# Mutating an antibody against a FlbD family protein

The target was a flagellar FlbD family protein from Eubacteriales, possibly a single domain of it: MIHRGGINRLYDKKRSIAMIHLTRLNNEEFVINCKQIERIESIPESNIVLVSGKHYVVKESVEEIIDRVIEFHAEIQARVQKKNG

The starting binder was an antibody Fv, numbered here sequentially along each chain: VH: QVQLVQSGAEVKKPGASVKVSCKASGYTFTELLISWVRQAPGQGIEWMGWIFPPFDTTNYAQKVQGRVTMTTDRSTSTAYMDLRSLRSDDTAVYYCARNPVRDFSSSYSRDALEVWGQGTTVTVSS VL: DVVMTQSPLSLPVTLGQPASISCRSSQSLVHSNGNTYLNWFQQRPGQSPRRLIYKVSNRASGVPDRFSGSGSGTDFTLKISRVEAEDVGFYYCMQSSHPPYTFGGGTKVEIK

Structure prediction before any mutation:
């Protein structure tokens, strides 16, 4: 995911559509494709379970993760409406 | 245009369960939280929890933890709140509500309940 | 849980005059992200609650400018600059900074 070439960051238009920025407990930052999220658990830290079966324990609260997913979708809707507008 | 339409009134006996539905229209159901609150007669308003439809992720208020289950049916854009082991003090009007669309300045999950359903009266009596 | 205390519980008002409702929280509503999630709702007789104010002082869409919110930390105020007949009903503050989200006990506004 990240390791193979590094993040080509936030301005990659197509890939950034589904990417959200998160922080591991050791403060290492990473991004995930929010379309890959199957579920989020609180135990008591937030555990993100991907459809692949991989798990990530992150510093962000469940509410913060959801906020980032919602904000991302809202930005996409705004851009689509401008183009069709 | 955005609407939350709830199921009709219910009368239940203590110990039973009730399942209230909340059908959403006018927005993309999977993009925003649905919260459930209740208001007992002559009382204030109590938050019960929320559900985020894409992941079925829930957050329940501690006072109802263990007795409440919130679910969704994405194909019908409908949220459900199932409250079990009913007691007389569960008598209330139950509301679903959702968070605002297009507020980029803050946490969406913490922005307040913008659109409300019409309410569902649940009466629990012997 | 954060306890939200409203005053007064009942507020008889004269049409055209100002009204003020107080809300106090048992702990600071300043979230670690710097925002303060204090909300005001209006519930007219026989209706669902309607959001008036969010994040202390922001009016929700469609809310008249005679409604304003202010405050910080633990002390908050909703003001109606000139009360109209349609303003009769119950008003609730609500905090969403600290789960579980909690409401004040309500203030009944009625025309004198």

The site centered on a target helix offering hydrophobic Ile66, Val69 and Ile70 and acidic Glu63, Asp67 and Glu71, with Ile37 and Ile40 nearby. Heavy-chain CDR-H2 covered the hydrophobic patch, while CDR-H3 faced the acids.

All structures, and all gains or losses in binding, were computed rather than measured. Each design was compared with its parent, the best design up to that point.

## Heavy-chain Arg102Phe and Arg110Lys

Introducing Arg102Phe and Arg110Lys in CDR-H3 loosened predicted binding. Arg102 had only grazed target Ala74, while Arg110 had formed a salt bridge with target Glu63. Lysine keeps that charge with less reach, but the variant could not be placed reliably, and neither mutation could be singled out.

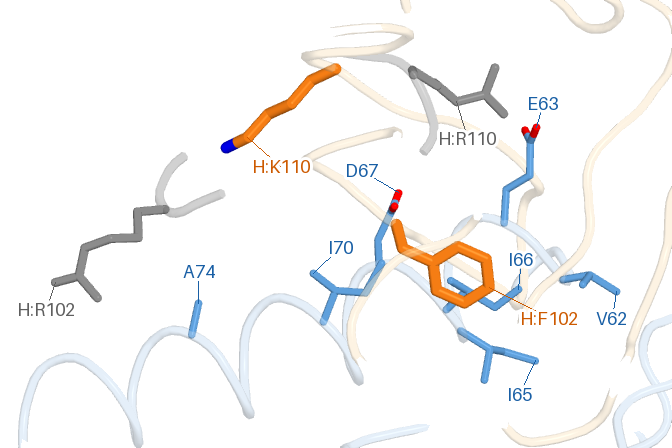
Heavy-chain Arg102Phe and Arg110Lys overlaid on the parent's pose, with old side chains gray, new ones orange and target residues, including Glu63 and Ala74, blue. In every panel, a dashed line is a polar contact in that particular model; the description keeps to bonds found in a majority of the models.

## Heavy-chain Phe55Tyr

The next change was Phe55Tyr in CDR-H2, and the computed outcome was a decline. Phenylalanine had nestled against target Ile37, Ile40 and Val69. Tyrosine adds a hydroxyl that needs a partner when buried, but no dependable pose emerged to show whether that was the trouble.

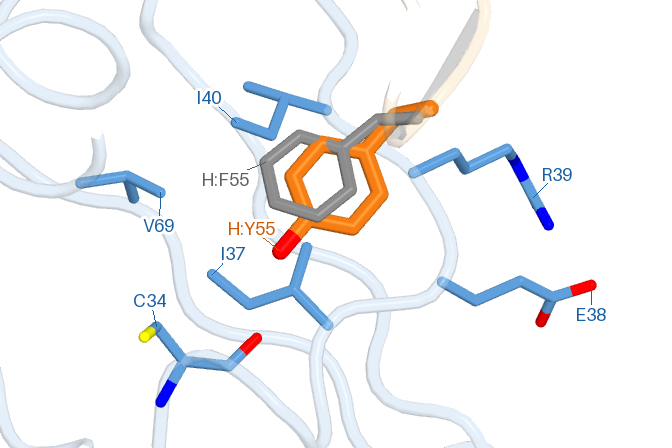
Heavy-chain Phe55Tyr overlaid on the parent's pose near target Ile37, Ile40 and Val69.

## Heavy-chain Arg110Glu

Predicted engagement by the Arg110Glu variant waned, and its position on the target became uncertain. A negative charge replaced the salt-bridge partner of target Glu63, probably turning attraction into repulsion.

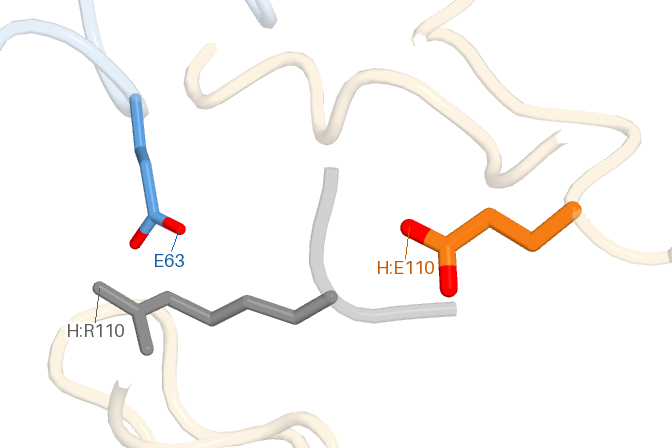
Heavy-chain Arg110Glu overlaid on the parent's pose beside target Glu63.

## Heavy-chain Phe52Gly, Asn59His and Ser109Gly

The binder bearing Phe52Gly, Asn59His and Ser109Gly was predicted to stick worse than the parent. Phe52 had covered target Ile66, Val69 and Ile70, Ser109 had hydrogen-bonded to target Asp67, and Asn59 had made no lasting contact. Losing either the ring or the hydroxyl could explain the decline, though the new pose was unresolved.

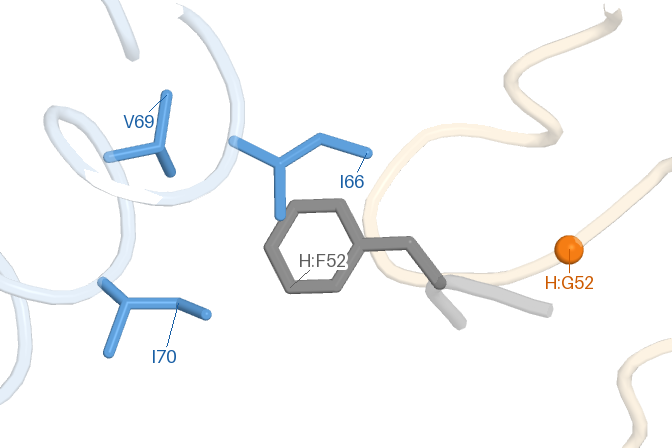
Heavy-chain Phe52Gly with target Ile66, Val69 and Ile70.

## Heavy-chain Tyr108Pro

Introducing Tyr108Pro in CDR-H3 tightened predicted binding. Tyrosine had rested on target Ile70 and Glu71; proline kept both and added Asp67, while heavy-chain Leu33 came against target Ile70. The compact, rigid ring may have steadied the loop and let it sit closer. This design became the parent.

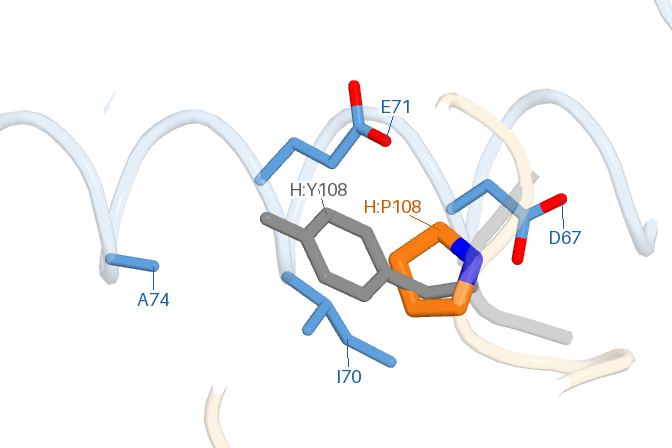
Heavy-chain Tyr108Pro with target Asp67, Ile70 and Glu71.

## Heavy-chain Ser107Glu and Ser109Thr

Ser107Glu and Ser109Thr were made together, and the computed result was a steep decline. Both serines had hydrogen-bonded to target Asp67, and the Ser107 backbone to target Glu71. Glutamate may have been repelled by these acids, or threonine's extra methyl may have crowded the loop; the pose was too uncertain to tell.

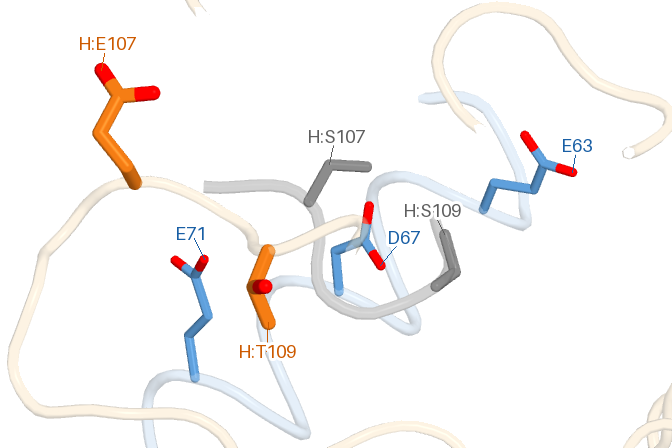
Heavy-chain Ser107Glu and Ser109Thr overlaid on the parent's pose near target Glu63, Asp67 and Glu71.

## Heavy-chain Leu33Gln and Ser109Lys

Modelled engagement by the Leu33Gln and Ser109Lys variant weakened, and the antibody shifted. In CDR-H1, position 33 traded target Ile70 for Ile66. Lys109 gave up serine's bonds to target Asp67 and only brushed Gln81, while heavy-chain Ser107 and Pro108 also left Asp67. A positive charge did not guarantee a partner on this acidic surface.

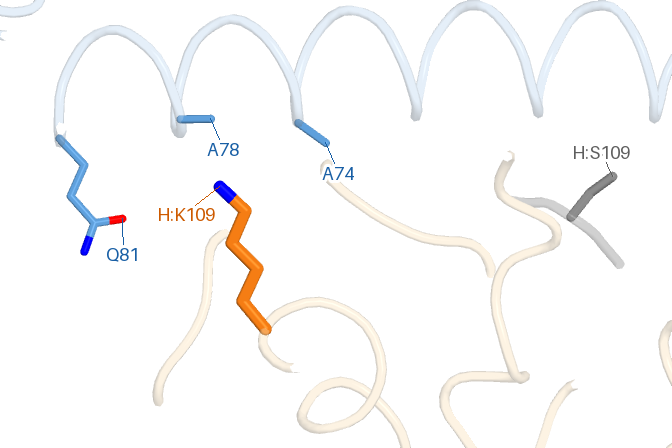
Heavy-chain Ser109Lys, with the parent overlaid on the new pose, near target Ala74, Ala78 and Gln81.

## Heavy-chain Phe52Pro and Phe55Ile

The binder bearing Phe52Pro and Phe55Ile was predicted to stick far worse than the parent, and had no trustworthy placement. The two aromatic rings had spanned the target's hydrophobic patch from Ile37 to Ile70. Smaller replacements probably covered it poorly, and proline may also have distorted CDR-H2.

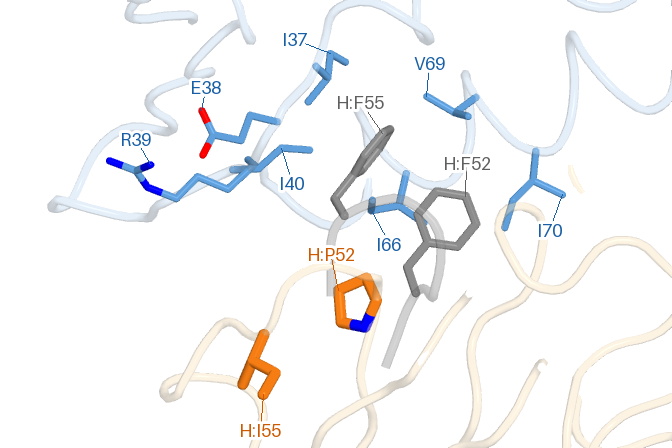
Heavy-chain Phe52Pro and Phe55Ile overlaid on the parent's pose near target Ile37, Ile40, Ile66, Val69 and Ile70.

## Heavy-chain Phe55Tyr and light-chain Pro99Lys

Introducing heavy-chain Phe55Tyr with light-chain Pro99Lys strengthened predicted binding. Tyr55 kept target Ile37 and Ile40, lost Val69 and hydrogen-bonded to the backbone of Cys34. In CDR-L3, lysine turned a glancing contact with target Glu63 into a salt bridge. Heavy-chain Arg102 also paired with target Glu71.

Phe55Tyr alone had hurt the starting design, so the gain may have come from the lysine, or tyrosine may have suited this background better. Both mutations were carried forward.

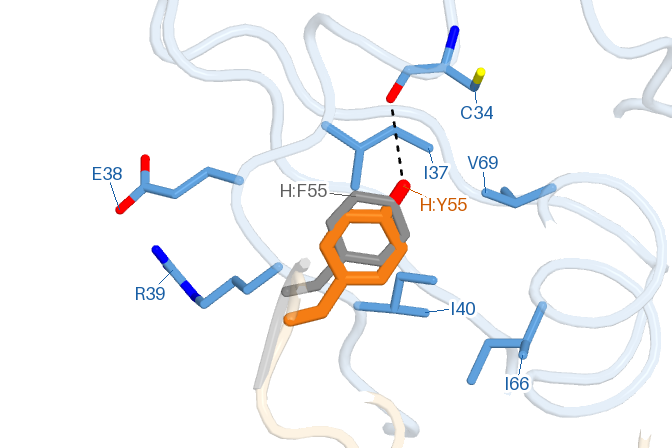
Heavy-chain Phe55Tyr with target Cys34, Ile37, Ile40 and Val69.

## Heavy-chain Arg102Thr and Ser107Gly

The next pair was Arg102Thr and Ser107Gly, and computed binding declined. Threonine lost arginine's contacts with target Glu71 and Ala74, and glycine lost serine's hydrogen bond to target Asp67. New packing by heavy-chain Trp50 and Phe104 apparently did not compensate.

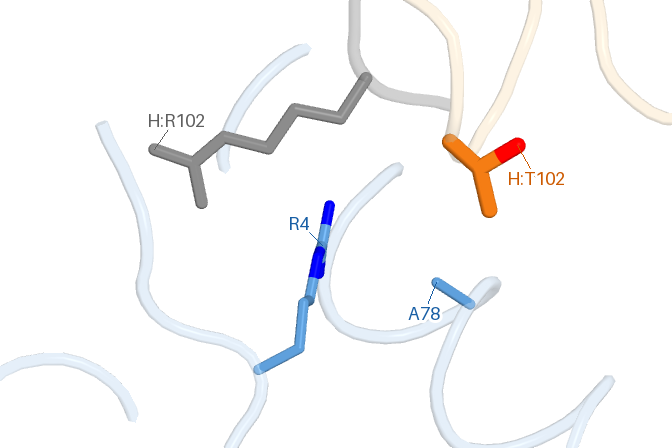
Heavy-chain Arg102Thr, with the parent overlaid on the new pose, near target Arg4 and Ala78.

## Heavy-chain Val101Pro and Ser106Gly, and light-chain Val30Leu

Predicted engagement by the variant with heavy-chain Val101Pro and Ser106Gly and light-chain Val30Leu fell sharply. The heavy-chain positions only skimmed the target before and after, and the light-chain position had no stable contact. Heavy-chain Arg102 lost its salt bridge to target Glu71, but the contacts did little to explain so large a drop.

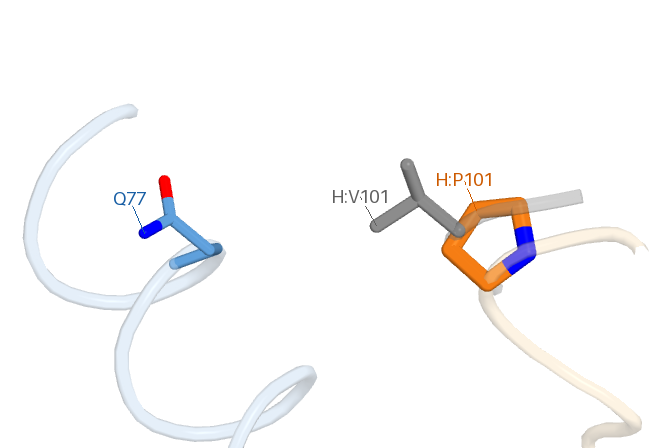
Heavy-chain Val101Pro near target Gln77.

## Heavy-chain Ser106Gly

The binder bearing Ser106Gly alone was predicted to stick about as well as the parent, which was retained. Serine had grazed target Asp67, and glycine grazed Glu71. Heavy-chain Arg102 again lost its salt bridge, suggesting that neither this loss nor the glycine alone accounted for the previous drop.

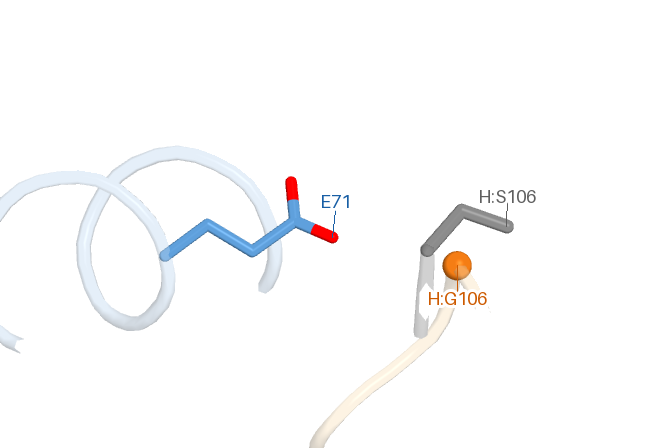
Heavy-chain Ser106Gly near target Glu71.

## Heavy-chain Ser109Tyr

Introducing Ser109Tyr greatly loosened predicted binding. Serine had hydrogen-bonded to target Glu63 and Asp67, reaching the latter through its backbone too. Tyrosine lay against both acids but bonded only to Glu63, and heavy-chain Pro108 lost contact with Asp67. The ring was probably too bulky for this close approach.

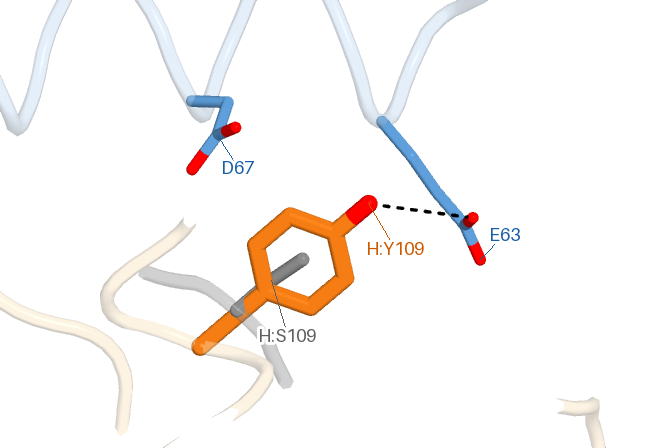
Heavy-chain Ser109Tyr with target Glu63 and Asp67.

## Heavy-chain Ser109Gln

The same position was changed by Ser109Gln, and the computed outcome was a decline. Glutamine preserved the bonds to target Asp67 but bonded to the backbone of Glu63. Heavy-chain Asn59 gained a bond to Glu63, while heavy-chain Arg102 lost its contacts. These changes gave no clear cause, though serine's short reach may simply have fitted better.

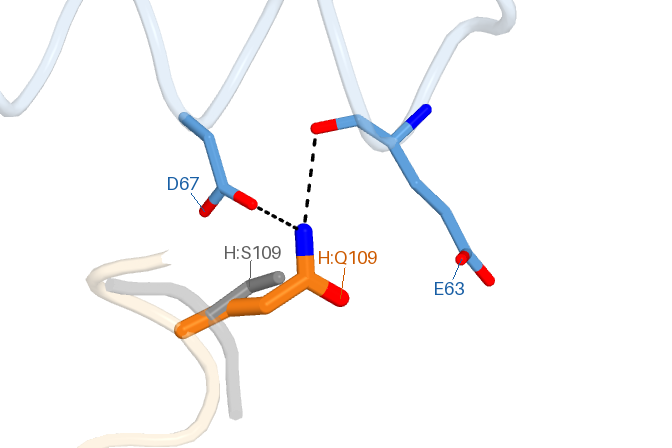
Heavy-chain Ser109Gln with target Glu63 and Asp67.

## Heavy-chain Val101Pro, Arg102Gly and Asp111Asn

Modelled engagement by the Val101Pro, Arg102Gly and Asp111Asn variant intensified. Pro101 and Gly102 made only faint contacts, and position 111 still made no lasting one. The Arg102 salt bridge to target Glu71 disappeared, as did heavy-chain Ser107's bond to target Asp67, and heavy-chain Asp103 came unfavorably close to Glu71.

However, heavy-chain Phe104 now lay against target Ala74 and bonded to Glu71 through its backbone. Proline and glycine may have reshaped CDR-H3, while asparagine removed a negative charge from a loop facing acids. No single mutation could be credited, and all three entered the new parent.

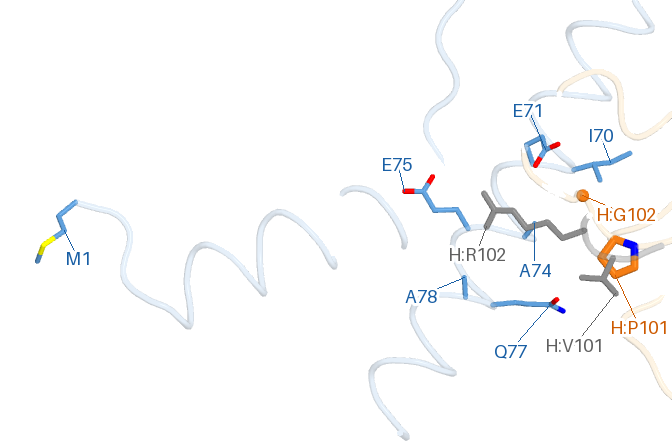
Heavy-chain Val101Pro and Arg102Gly near target Ile70, Glu71, Ala74 and Gln77.

## Heavy-chain Ser109Val and Arg110Asp

The binder bearing Ser109Val and Arg110Asp was predicted to stick much worse than the parent, and could not be positioned with confidence. Valine lacks the hydroxyl that had bonded to target Glu63 and Asp67, and aspartate reversed the charge that had paired with Glu63. Both plausibly contributed.

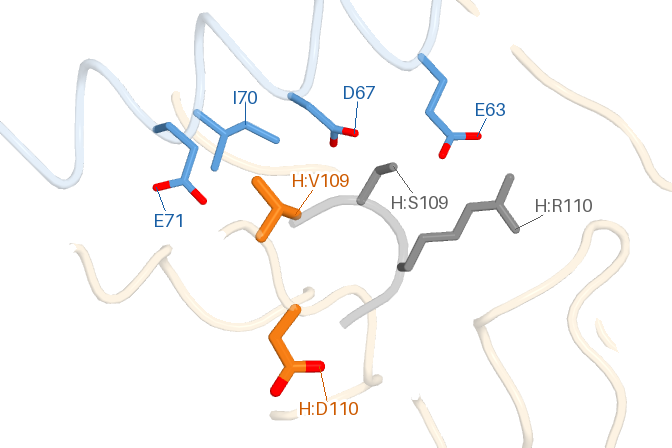
Heavy-chain Ser109Val and Arg110Asp overlaid on the parent's pose near target Glu63 and Asp67.

## Heavy-chain Thr57Glu

Introducing Thr57Glu in CDR-H2 loosened predicted binding. Glutamate kept threonine's contact with target Ile66 and added Val62. The extra contact probably did not repay the cost of placing a charge against hydrophobic side chains.

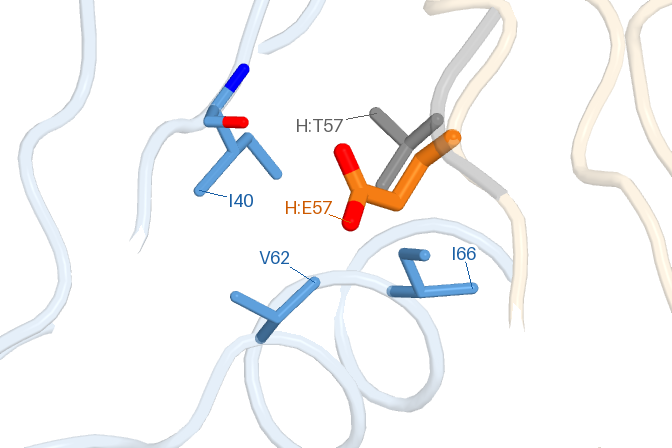
Heavy-chain Thr57Glu with target Ile40, Val62 and Ile66.

## Heavy-chain Glu31Arg, Tyr55Phe and Arg110Tyr

Glu31Arg, Tyr55Phe and Arg110Tyr were combined, and computed binding declined steeply. Arg31 added a hydrogen bond to an existing contact with target His73, and Phe55 regained target Val69 but lost the Cys34 bond. Tyr110 merely leaned on target Glu63, which also lost its bond to heavy-chain Ser109. Weaker pairing with Glu63 was a likely contributor, though it was not isolated.

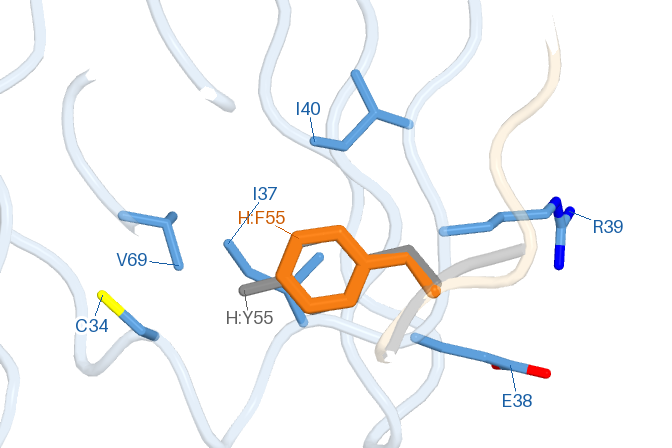
Heavy-chain Tyr55Phe with target Cys34, Ile37, Ile40 and Val69.

## The resulting design

The best design overall carried heavy-chain Phe55Tyr, Val101Pro, Arg102Gly, Tyr108Pro and Asp111Asn, plus light-chain Pro99Lys. It had a confidently modelled interface and was predicted to bind far better than the starting antibody.

Its sequence was: VH: QVQLVQSGAEVKKPGASVKVSCKASGYTFTELLISWVRQAPGQGIEWMGWIFPPYDTTNYAQKVQGRVTMTTDRSTSTAYMDLRSLRSDDTAVYYCARNPPGDFSSSPSRNALEVWGQGTTVTVSS VL: DVVMTQSPLSLPVTLGQPASISCRSSQSLVHSNGNTYLNWFQQRPGQSPRRLIYKVSNRASGVPDRFSGSGSGTDFTLKISRVEAEDVGFYYCMQSSHKPYTFGGGTKVEIK

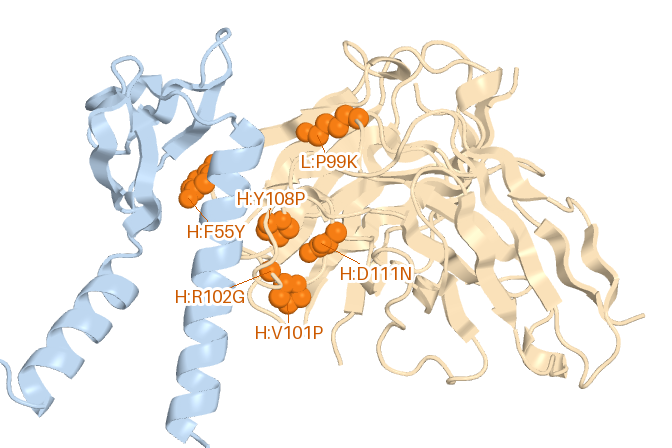
The whole final complex, with the target pale blue, the binder pale orange and side chains that differ from the start as orange spheres.

## What this target wants from a binder

The predictions favored hydrophobic cover for target Ile66, Val69 and Ile70, supplied by heavy-chain Leu33, Trp50 and Phe52, with an uncharged residue at 57. An aromatic ring at heavy-chain 55 covered target Ile37 and Ile40, though tyrosine's advantage over phenylalanine remained unproven.

At target Glu63 and Asp67, they favored positive charges and a small hydrogen-bond donor: heavy-chain Arg110, light-chain Lys99 and heavy-chain Ser109. Every design that replaced Ser109 or Arg110 fared worse. Heavy-chain Pro108 was favored over tyrosine against the helix, and Phe104 extended the interface to target Ala74 and Glu75, while a salt bridge to Glu71 appeared dispensable.

The predictions argued against acids at heavy-chain 57 or 110, bulkier side chains at 109, and stripping the aromatic rings from CDR-H2.